Reading a nanobody interface with a DUF5776 domain

The target is a DUF5776 domain-containing protein from Bacillales, possibly just one domain of it, and the binder is a nanobody. All structures and outcomes here are computed predictions, not measurements.

Target sequence: PRKVKTLVQCDLYNSVDFTEKHKTGGTYPPGTIFTISGMGKTKGGTPRLKTKSGYYLTANTKFVKKI

Starting nanobody: EVQLVESGGGLVQPGGSLRLSCAASDYTLSTSAVGWYRQAPGKGREFVAAIDDDGDTYYADSVKGRFTISRDNSKNTVYLQMNSLRAEDTAVYYCAAYDYTYNTKIYWGQGTQVTVSS

Modelled complex:
Amino acid sequence: PRKVKTLVQCDLYNSVDFTEKHKTGGTYPPGTIFTISGMGKTKGGTPRLKTKSGYYLTANTKFVKKI
Amino acid sequence: EVQLVESGGGLVQPGGSLRLSCAASDYTLSTSAVGWYRQAPGKGREFVAAIDDDGDTYYADSVKGRFTISRDNSKNTVYLQMNSLRAEDTAVYYCAAYDYTYNTKIYWGQGTQVTVSS
Repeated sequence: PRKVKTLVQCDLYNSVDFTEKHKTGGTYPPGTIFTISGMGKTKGGTPRLKTKSGYYLTANTKFVKKI
Repeated sequence: EVQLVESGGGLVQPGGSLRLSCAASDYTLSTSAVGWYRQAPGKGREFVAAIDDDGDTYYADSVKGRFTISRDNSKNTVYLQMNSLRAEDTAVYYCAAYDYTYNTKIYWGQGTQVTVSS
């Protein structure tokens, strides 16, 4: 899917590993629209969405919705 | 300094209309996603409408068919046309803008009050 809408407040990360040190500092309210340019995975296989800016967003469907 | 300024709020009777504006300085809205959010007293901030950098529009179910978001690139301004207003639309309305490129920052306006009351 090319675009998603956040369902909850979400952060962007500069890595597939969602730790505090990888937070970009950007936080986005529910309803934020992101264009997805690709996918990534953690070492454990957890998928991540790669946004148009090259940063990563959760792929959890409880937190984002395909639109 | 990036600034977003909302205007067009006011007091209006149920069934009335208002047009909100979100004008940007030191920031280009034509290449950004822009959203409108609202916050009623004692409630959290709620998504209303958005226009993305491709020009696609999105609406909360509660406002579909009544509100229209649009963008005028020549004025670096985004509008929210609000028709058929109801008491439950009463809130402070905020615009927010963000750019997908190298900027992860979201910019917020200070808000404009909309009051729908007889």

Residues are numbered sequentially along each chain, not by an antibody scheme. In the binder's CDR2, Asp52, Asp54 and Asp56 form salt bridges with target Lys3, Asp53 pairs with target Lys52, and Tyr58 rests on target Ile33 and Ile67. In CDR3, Tyr98 and Tyr100 lie along the target strand from Thr32 to Thr35, Thr104 meets target Leu12, Thr24 and Tyr55, and Ile106 covers target Tyr28 and Pro29. Framework residues Tyr37 and Trp108 also touch target Pro29, and Phe47 touches target Gly31.

Every edit is made to the binder, on the best design so far, called the incumbent.

1. Problem: Are Tyr98Leu, Tyr100Leu and Ile106Leu together an upgrade? Solution: No, a large predicted downgrade. The model finds no reliable placement for this design. Leucine lacks the tyrosines' flat rings and the hydroxyls that can bond to the target backbone at Ile33 and Phe34, though no single edit can be blamed.

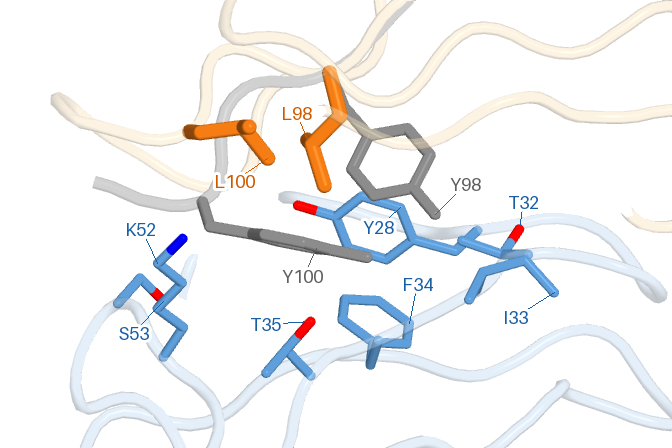
Tyr100Leu and Tyr98Leu overlaid on the earlier pose near target Tyr28, Ile33 and Phe34, with old side chains gray, new ones orange and target residues blue. Only one of the repeated predictions is pictured each time, with dashes for its possible hydrogen bonds; only those that persist from model to model count as bonds in the text.

2. Problem: Do Asp52Glu, Asp54Thr and Tyr58His make a tighter or a looser binder? Solution: Much looser, by prediction. No dependable complex emerges. One acid facing target Lys3 is lengthened, another is removed, and a smaller, more polar ring replaces the one on target Ile33 and Ile67. Any of these could matter.

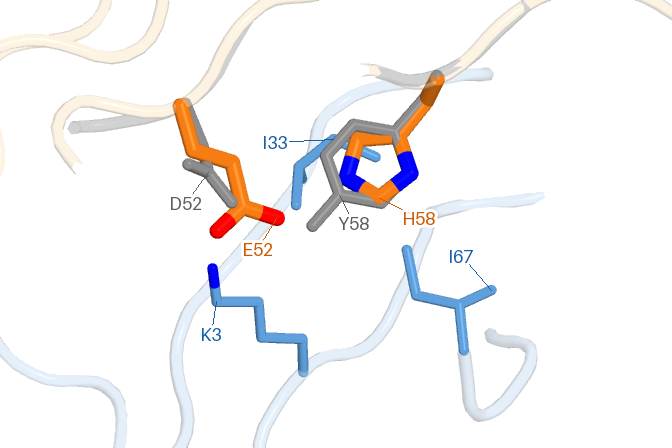
Asp52Glu and Tyr58His overlaid on the earlier pose, with target Lys3, Ile33 and Ile67.

3. Problem: How do Thr104Pro, Lys105His and Ile106Thr affect recognition of the target? Solution: Predicted recognition improves greatly, and this design becomes the incumbent. Pro104 keeps the packing on target Thr24 and Tyr55, leaves Leu12, and trades a backbone hydrogen bond with Tyr28 for one with Gly26. Where Lys105 only grazed target Tyr28, His105 bonds to it through its backbone, as Asp99 now does too. Thr106 stays on target Pro29 and bonds to the Thr27 backbone, while binder Tyr37 gains a bond to the backbone of target Pro30. Tyr98 and Tyr100 give up some contacts with target Ile33, Lys52 and Ser53. CDR3 seems to fit the target's exposed loop backbone better, but the credit belongs to the edits jointly.

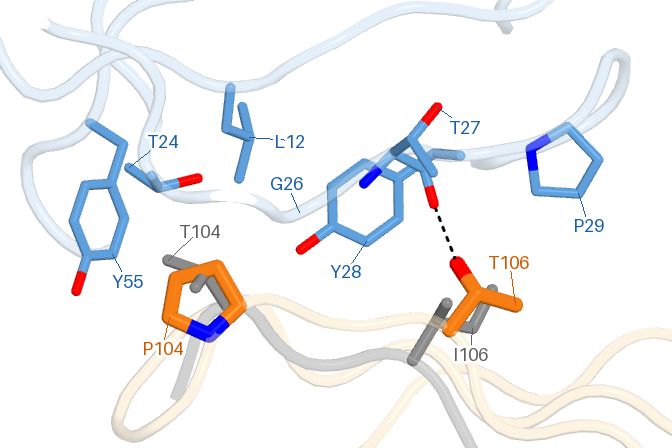
Thr104Pro and Ile106Thr beside target Thr24, Gly26, Thr27, Tyr28 and Pro29.

4. Problem: Does Asp99Tyr leave binding better or worse? Solution: Far worse, as modelled. The design's position on the target becomes uncertain. Asp99 reaches target Tyr28 only through its backbone, so the contacts do not explain this; a bulky ring may disturb the shape of CDR3.

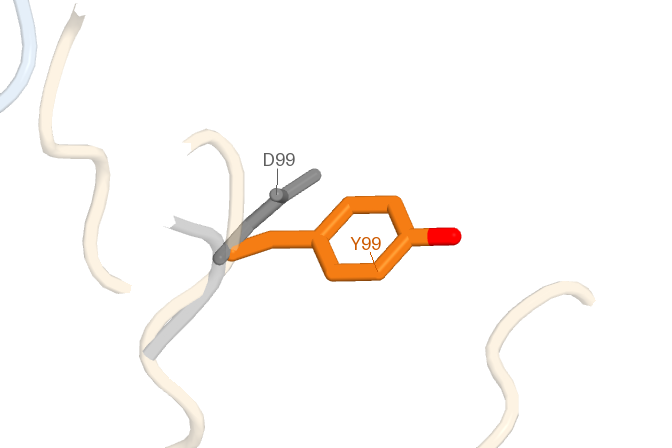
Asp99Tyr overlaid on the earlier pose, with no target residue near enough to draw.

5. Problem: With Asp56Pro, Asp99Glu and Pro104Val, does the nanobody hold on more tightly or more loosely? Solution: Much more loosely, the prediction says. It settles into no trustworthy pose. An acid paired with target Lys3 disappears, and both loops gain or lose a backbone-restricting proline, so the cause cannot be isolated.

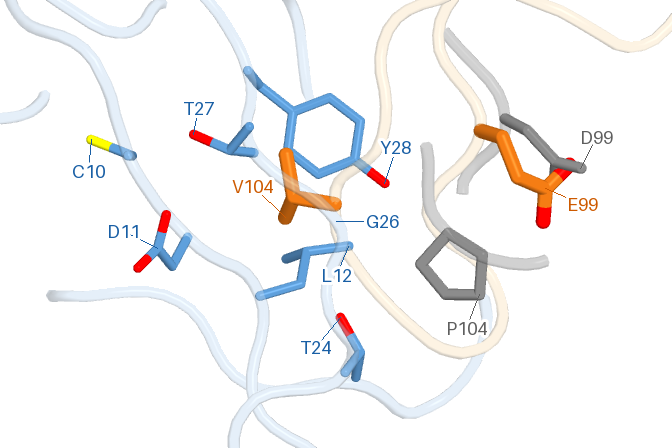
Pro104Val and Asp99Glu overlaid on the earlier pose near target Thr24, Gly26 and Tyr28.

6. Problem: Does Tyr58Asn give the target a stronger partner? Solution: No, a much weaker one is predicted. Asn58 touches and hydrogen-bonds to target Lys5, but the packing on Ile33 and Ile67 is gone. A small amide is apparently a poor exchange for a ring covering these hydrophobic side chains.

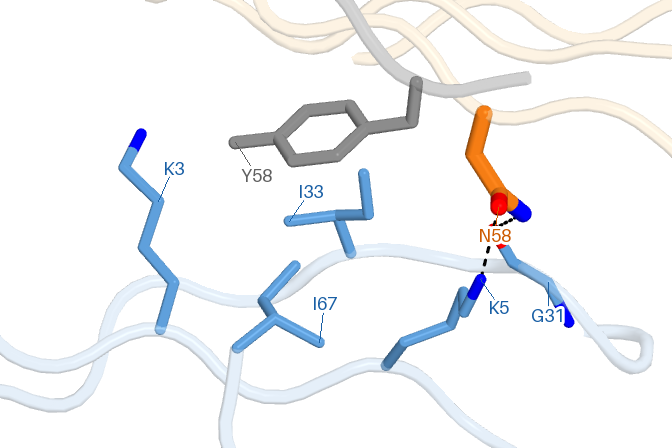
Tyr58Asn with target Lys5, Ile33 and Ile67.

7. Problem: Is the combination of Tyr98Phe, Tyr100Phe and Thr106Met an upgrade? Solution: No, a steep computed downgrade. The binding mode is left in doubt. All three edits remove hydroxyls, including those suited to bonding the target backbone at Ile33 (from Tyr100) and Thr27 (from Thr106). Their separate effects cannot be read from this design.

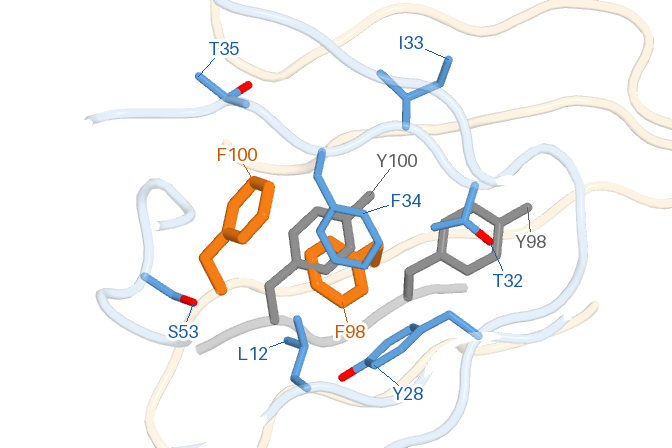
Tyr100Phe and Tyr98Phe near target Tyr28, Thr32, Ile33 and Phe34.

8. Problem: Is the Pro104Ile design a tighter or a looser binder? Solution: Looser, by prediction. Ile104 keeps proline's contacts and adds target Leu12, but binder Thr101 loses its backbone bond to target Tyr55. Proline's hold on the loop's shape may be worth more than extra hydrophobic contact.

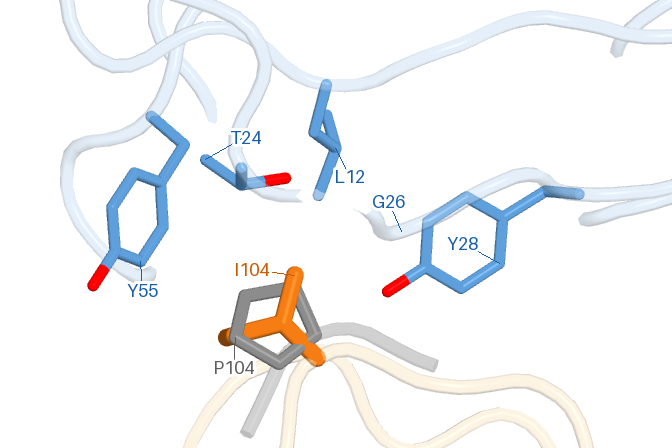
Pro104Ile with target Leu12, Thr24, Gly26 and Tyr55.

9. Problem: What does Asp99Thr do to recognition? Solution: Modelled recognition suffers badly. The backbone bond to target Tyr28 survives, and the only contact lost is between binder Thr106 and target Pro29, which hardly explains so large a drop. As with Asp99Tyr, the aspartate may be needed to organise CDR3.

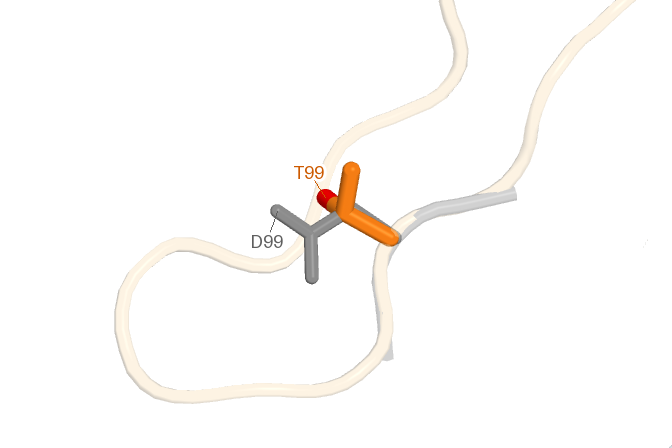
Asp99Thr, with no target residue within drawing range.

10. Problem: Does Tyr98Arg leave binding better or worse than the incumbent's? Solution: Far worse, in the prediction. The model cannot place this design with confidence. Tyr98 nestles against target Tyr28, Pro29 and Thr32, a largely nonpolar site that probably suits a ring better than a flexible, charged chain.

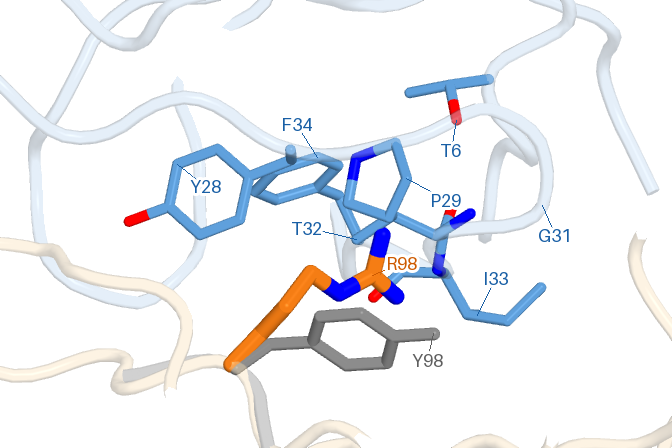
Tyr98Arg overlaid on the earlier pose near target Tyr28, Pro29 and Thr32.

11. Problem: Do Tyr102Lys, His105Lys and Thr106Leu tighten or loosen the grip? Solution: They are expected to loosen it greatly. Position 102 has no lasting target contact either way. Lys105 merely brushes target Tyr28, and Leu106 lies on Tyr28 and Pro29 without the bond to Thr27. Binder Tyr37 and Asp99 lose their bonds to the target loop, while Tyr98 and Tyr100 regain older contacts. The interface thus drifts toward its starting arrangement, which may explain the loss.

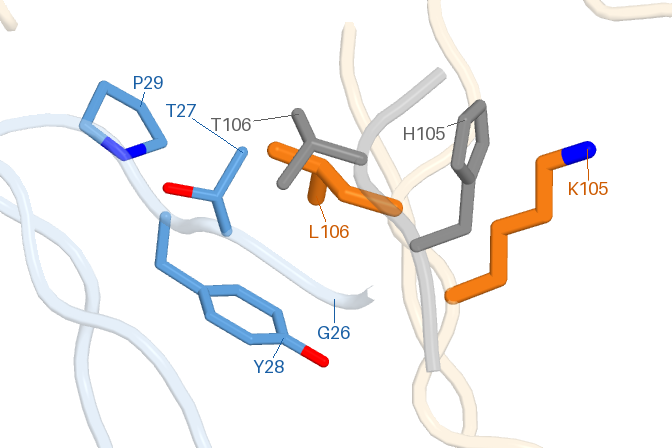
Thr106Leu and His105Lys beside target Thr27, Tyr28 and Pro29.

12. Problem: Do Asp99Ser and Pro104Gly give the target a stronger partner? Solution: No, a far weaker one, as computed. Both positions keep their backbone bonds, but glycine has no side chain to lay on target Thr24 and Tyr55. Binder Tyr102 takes over that surface, while Tyr37, Tyr100 and Thr101 each lose contact elsewhere. A more flexible, rearranged CDR3 is a plausible cause.

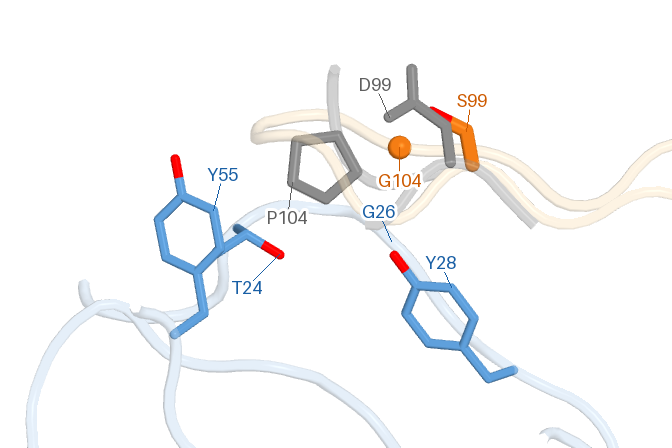
Pro104Gly and Asp99Ser with target Thr24, Gly26, Tyr28 and Tyr55.

13. Problem: Are Asp56Gly, Tyr102Lys and Thr106Ile an upgrade? Solution: No, a large predicted downgrade. Gly56 gives up the salt bridge to target Lys3, and Lys102 makes no steady contact. Ile106 exchanges the bond to target Thr27 for packing on Tyr28, and binder Asp99 loses its bond to that tyrosine. This echoes design 11, but both also carry Tyr102Lys, so position 106 is only a suspect.

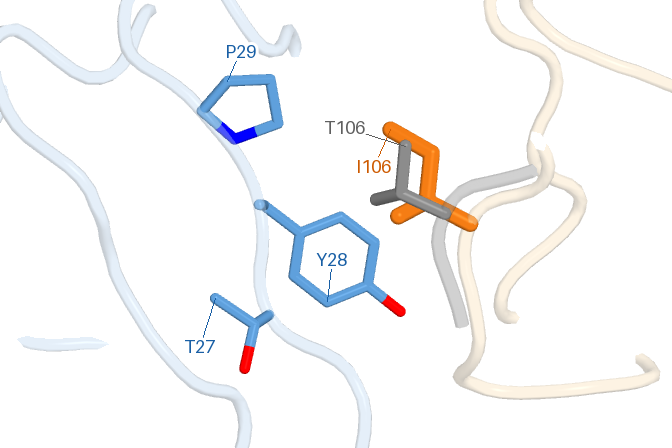
Thr106Ile beside target Thr27, Tyr28 and Pro29.

14. Problem: Do Tyr98Asp and Tyr100Arg make a tighter or a looser binder? Solution: Far looser, as modelled. No convincing complex forms. Charged groups replace both rings lying against target Tyr28, Pro29 and Phe34, and burying them may be costly, though their shares are unknown.

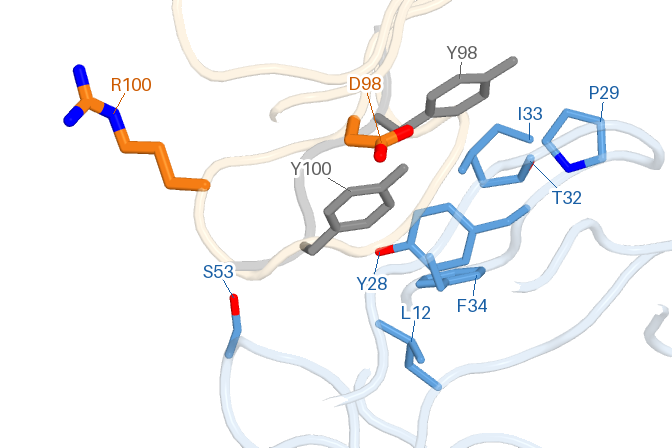
Tyr100Arg and Tyr98Asp overlaid on the earlier pose near target Tyr28, Pro29 and Phe34.

15. Problem: How do Ala50Gly and Tyr100Lys affect recognition? Solution: Predicted recognition improves, and both edits pass into the new incumbent. Position 50, in CDR2, has no steady target contact before or after. Lys100 still packs on target Tyr28 and Phe34 and bonds to the Ile33 backbone. It lets go of target Thr32 and Ser53, while binder Thr101 now packs on Ser53. Lysine's hydrocarbon stem and amino tip can plausibly stand in for tyrosine's ring and hydroxyl, but neither edit is tested alone.

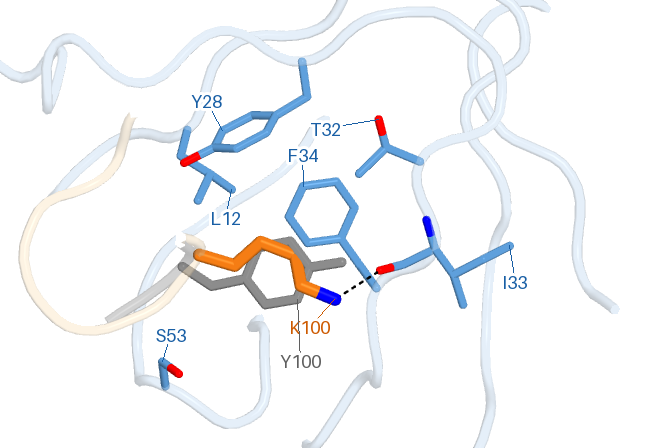
Tyr100Lys with target Tyr28, Ile33, Phe34 and Ser53.

16. Problem: Do Asp52Tyr and Tyr58Val leave binding better or worse? Solution: Far worse, by computation. The pose becomes unreliable. Tyr52 cannot form aspartate's salt bridge with target Lys3, and valine may be too short to cover Ile33 and Ile67. Either loss could be responsible.

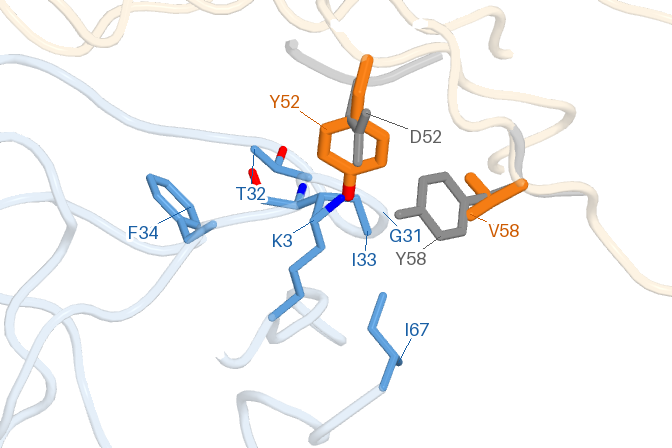
Asp52Tyr and Tyr58Val overlaid on the earlier pose, with target Lys3, Ile33 and Ile67.

17. Problem: Does the Tyr98Phe design bind more tightly or more loosely? Solution: More tightly, the model predicts, and it becomes the incumbent. Phe98 keeps the packing on target Tyr28, Pro29 and Thr32, although binder Thr106 slips off Pro29. The hydroxyl at 98 has had no target partner in the incumbent since design 3, so removing it may avoid burying an unpaired polar group. This points to the other edits in design 7, though the background there differs.

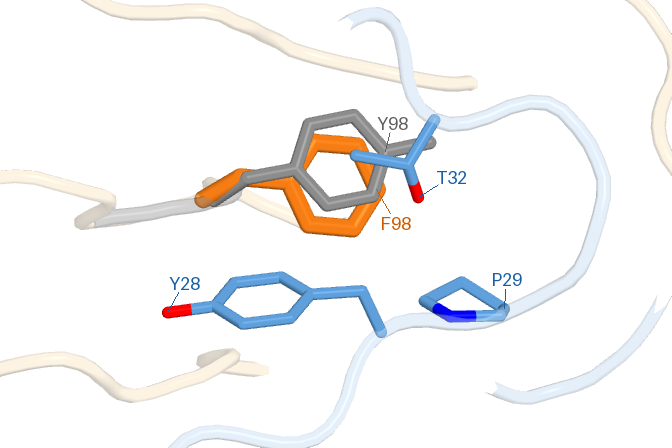
Tyr98Phe against target Tyr28, Pro29 and Thr32.

18. Problem: Do Tyr58Asn, Phe98Ser and Thr106Trp give the target a stronger partner? Solution: No, a much weaker one is expected. The model offers no secure placement. Two packing rings give way to small polar groups, and a bulky ring replaces the threonine bonded to target Thr27. Tyr58Asn is already damaging alone in design 6.

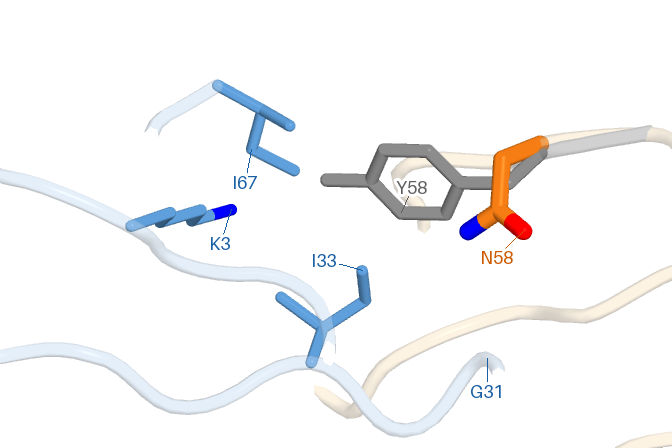
Tyr58Asn overlaid on the earlier pose near target Lys3, Ile33 and Ile67.

19. Problem: Are Asp54Gly, Phe98Leu and Thr106Asp an upgrade? Solution: No, a severe predicted downgrade. How this design would sit is unresolved. It lacks an acid facing target Lys3, the ring on Pro29 and the hydroxyl bonded to Thr27, and these losses cannot be separated.

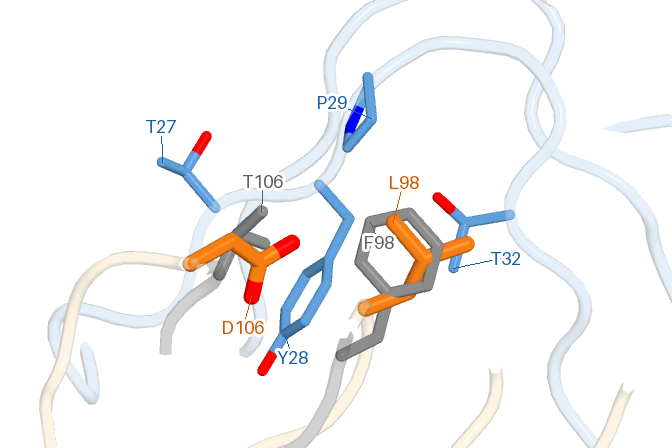
Phe98Leu and Thr106Asp overlaid on the earlier pose near target Thr27, Tyr28 and Pro29.

Design 17 is the best overall, carrying Ala50Gly, Tyr98Phe, Tyr100Lys, Thr104Pro, Lys105His and Ile106Thr. Its interface is modelled with confidence, and it is predicted to bind far better than the start.

Final nanobody: EVQLVESGGGLVQPGGSLRLSCAASDYTLSTSAVGWYRQAPGKGREFVAGIDDDGDTYYADSVKGRFTISRDNSKNTVYLQMNSLRAEDTAVYYCAAFDKTYNPHTYWGQGTQVTVSS

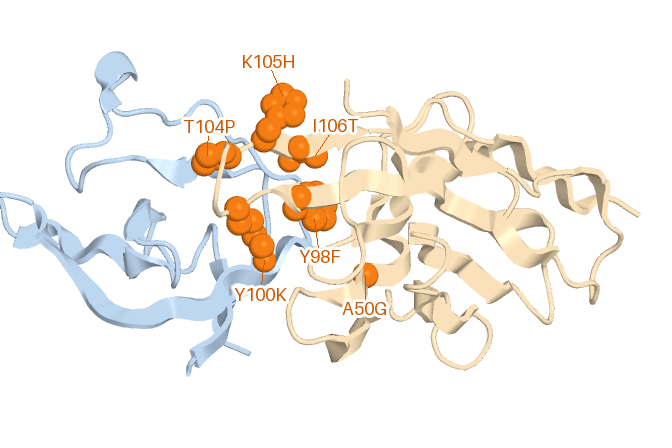
The final complex, with the target pale blue, the binder pale orange and the side chains that differ from the start as orange spheres.

The predictions favor a binder whose CDR3 follows the target loop from Thr24 to Pro30 and hydrogen-bonds to it. That means proline at binder position 104, with His105 and a small hydroxyl-bearing Thr106 alongside, and aspartate kept at 99. Target Tyr28, Pro29 and Thr32 suit an aromatic ring at 98, preferably phenylalanine, with framework Tyr37 and Trp108 also on Pro29. Position 100 appears to need a side chain that both packs on target Phe34 and donates a hydrogen bond to the Ile33 backbone, as tyrosine does, or lysine alongside Gly50. In CDR2, the predictions favor Tyr58 over target Ile33 and Ile67, and aspartates at 52, 54 and 56 around target Lys3, although those acids are never edited alone.

The clearest things to avoid are a small polar residue at 58, arginine at 98, and replacing Asp99 or Pro104. Larger hydrophobic residues at 106 also fare poorly, though only ever in combination with other edits.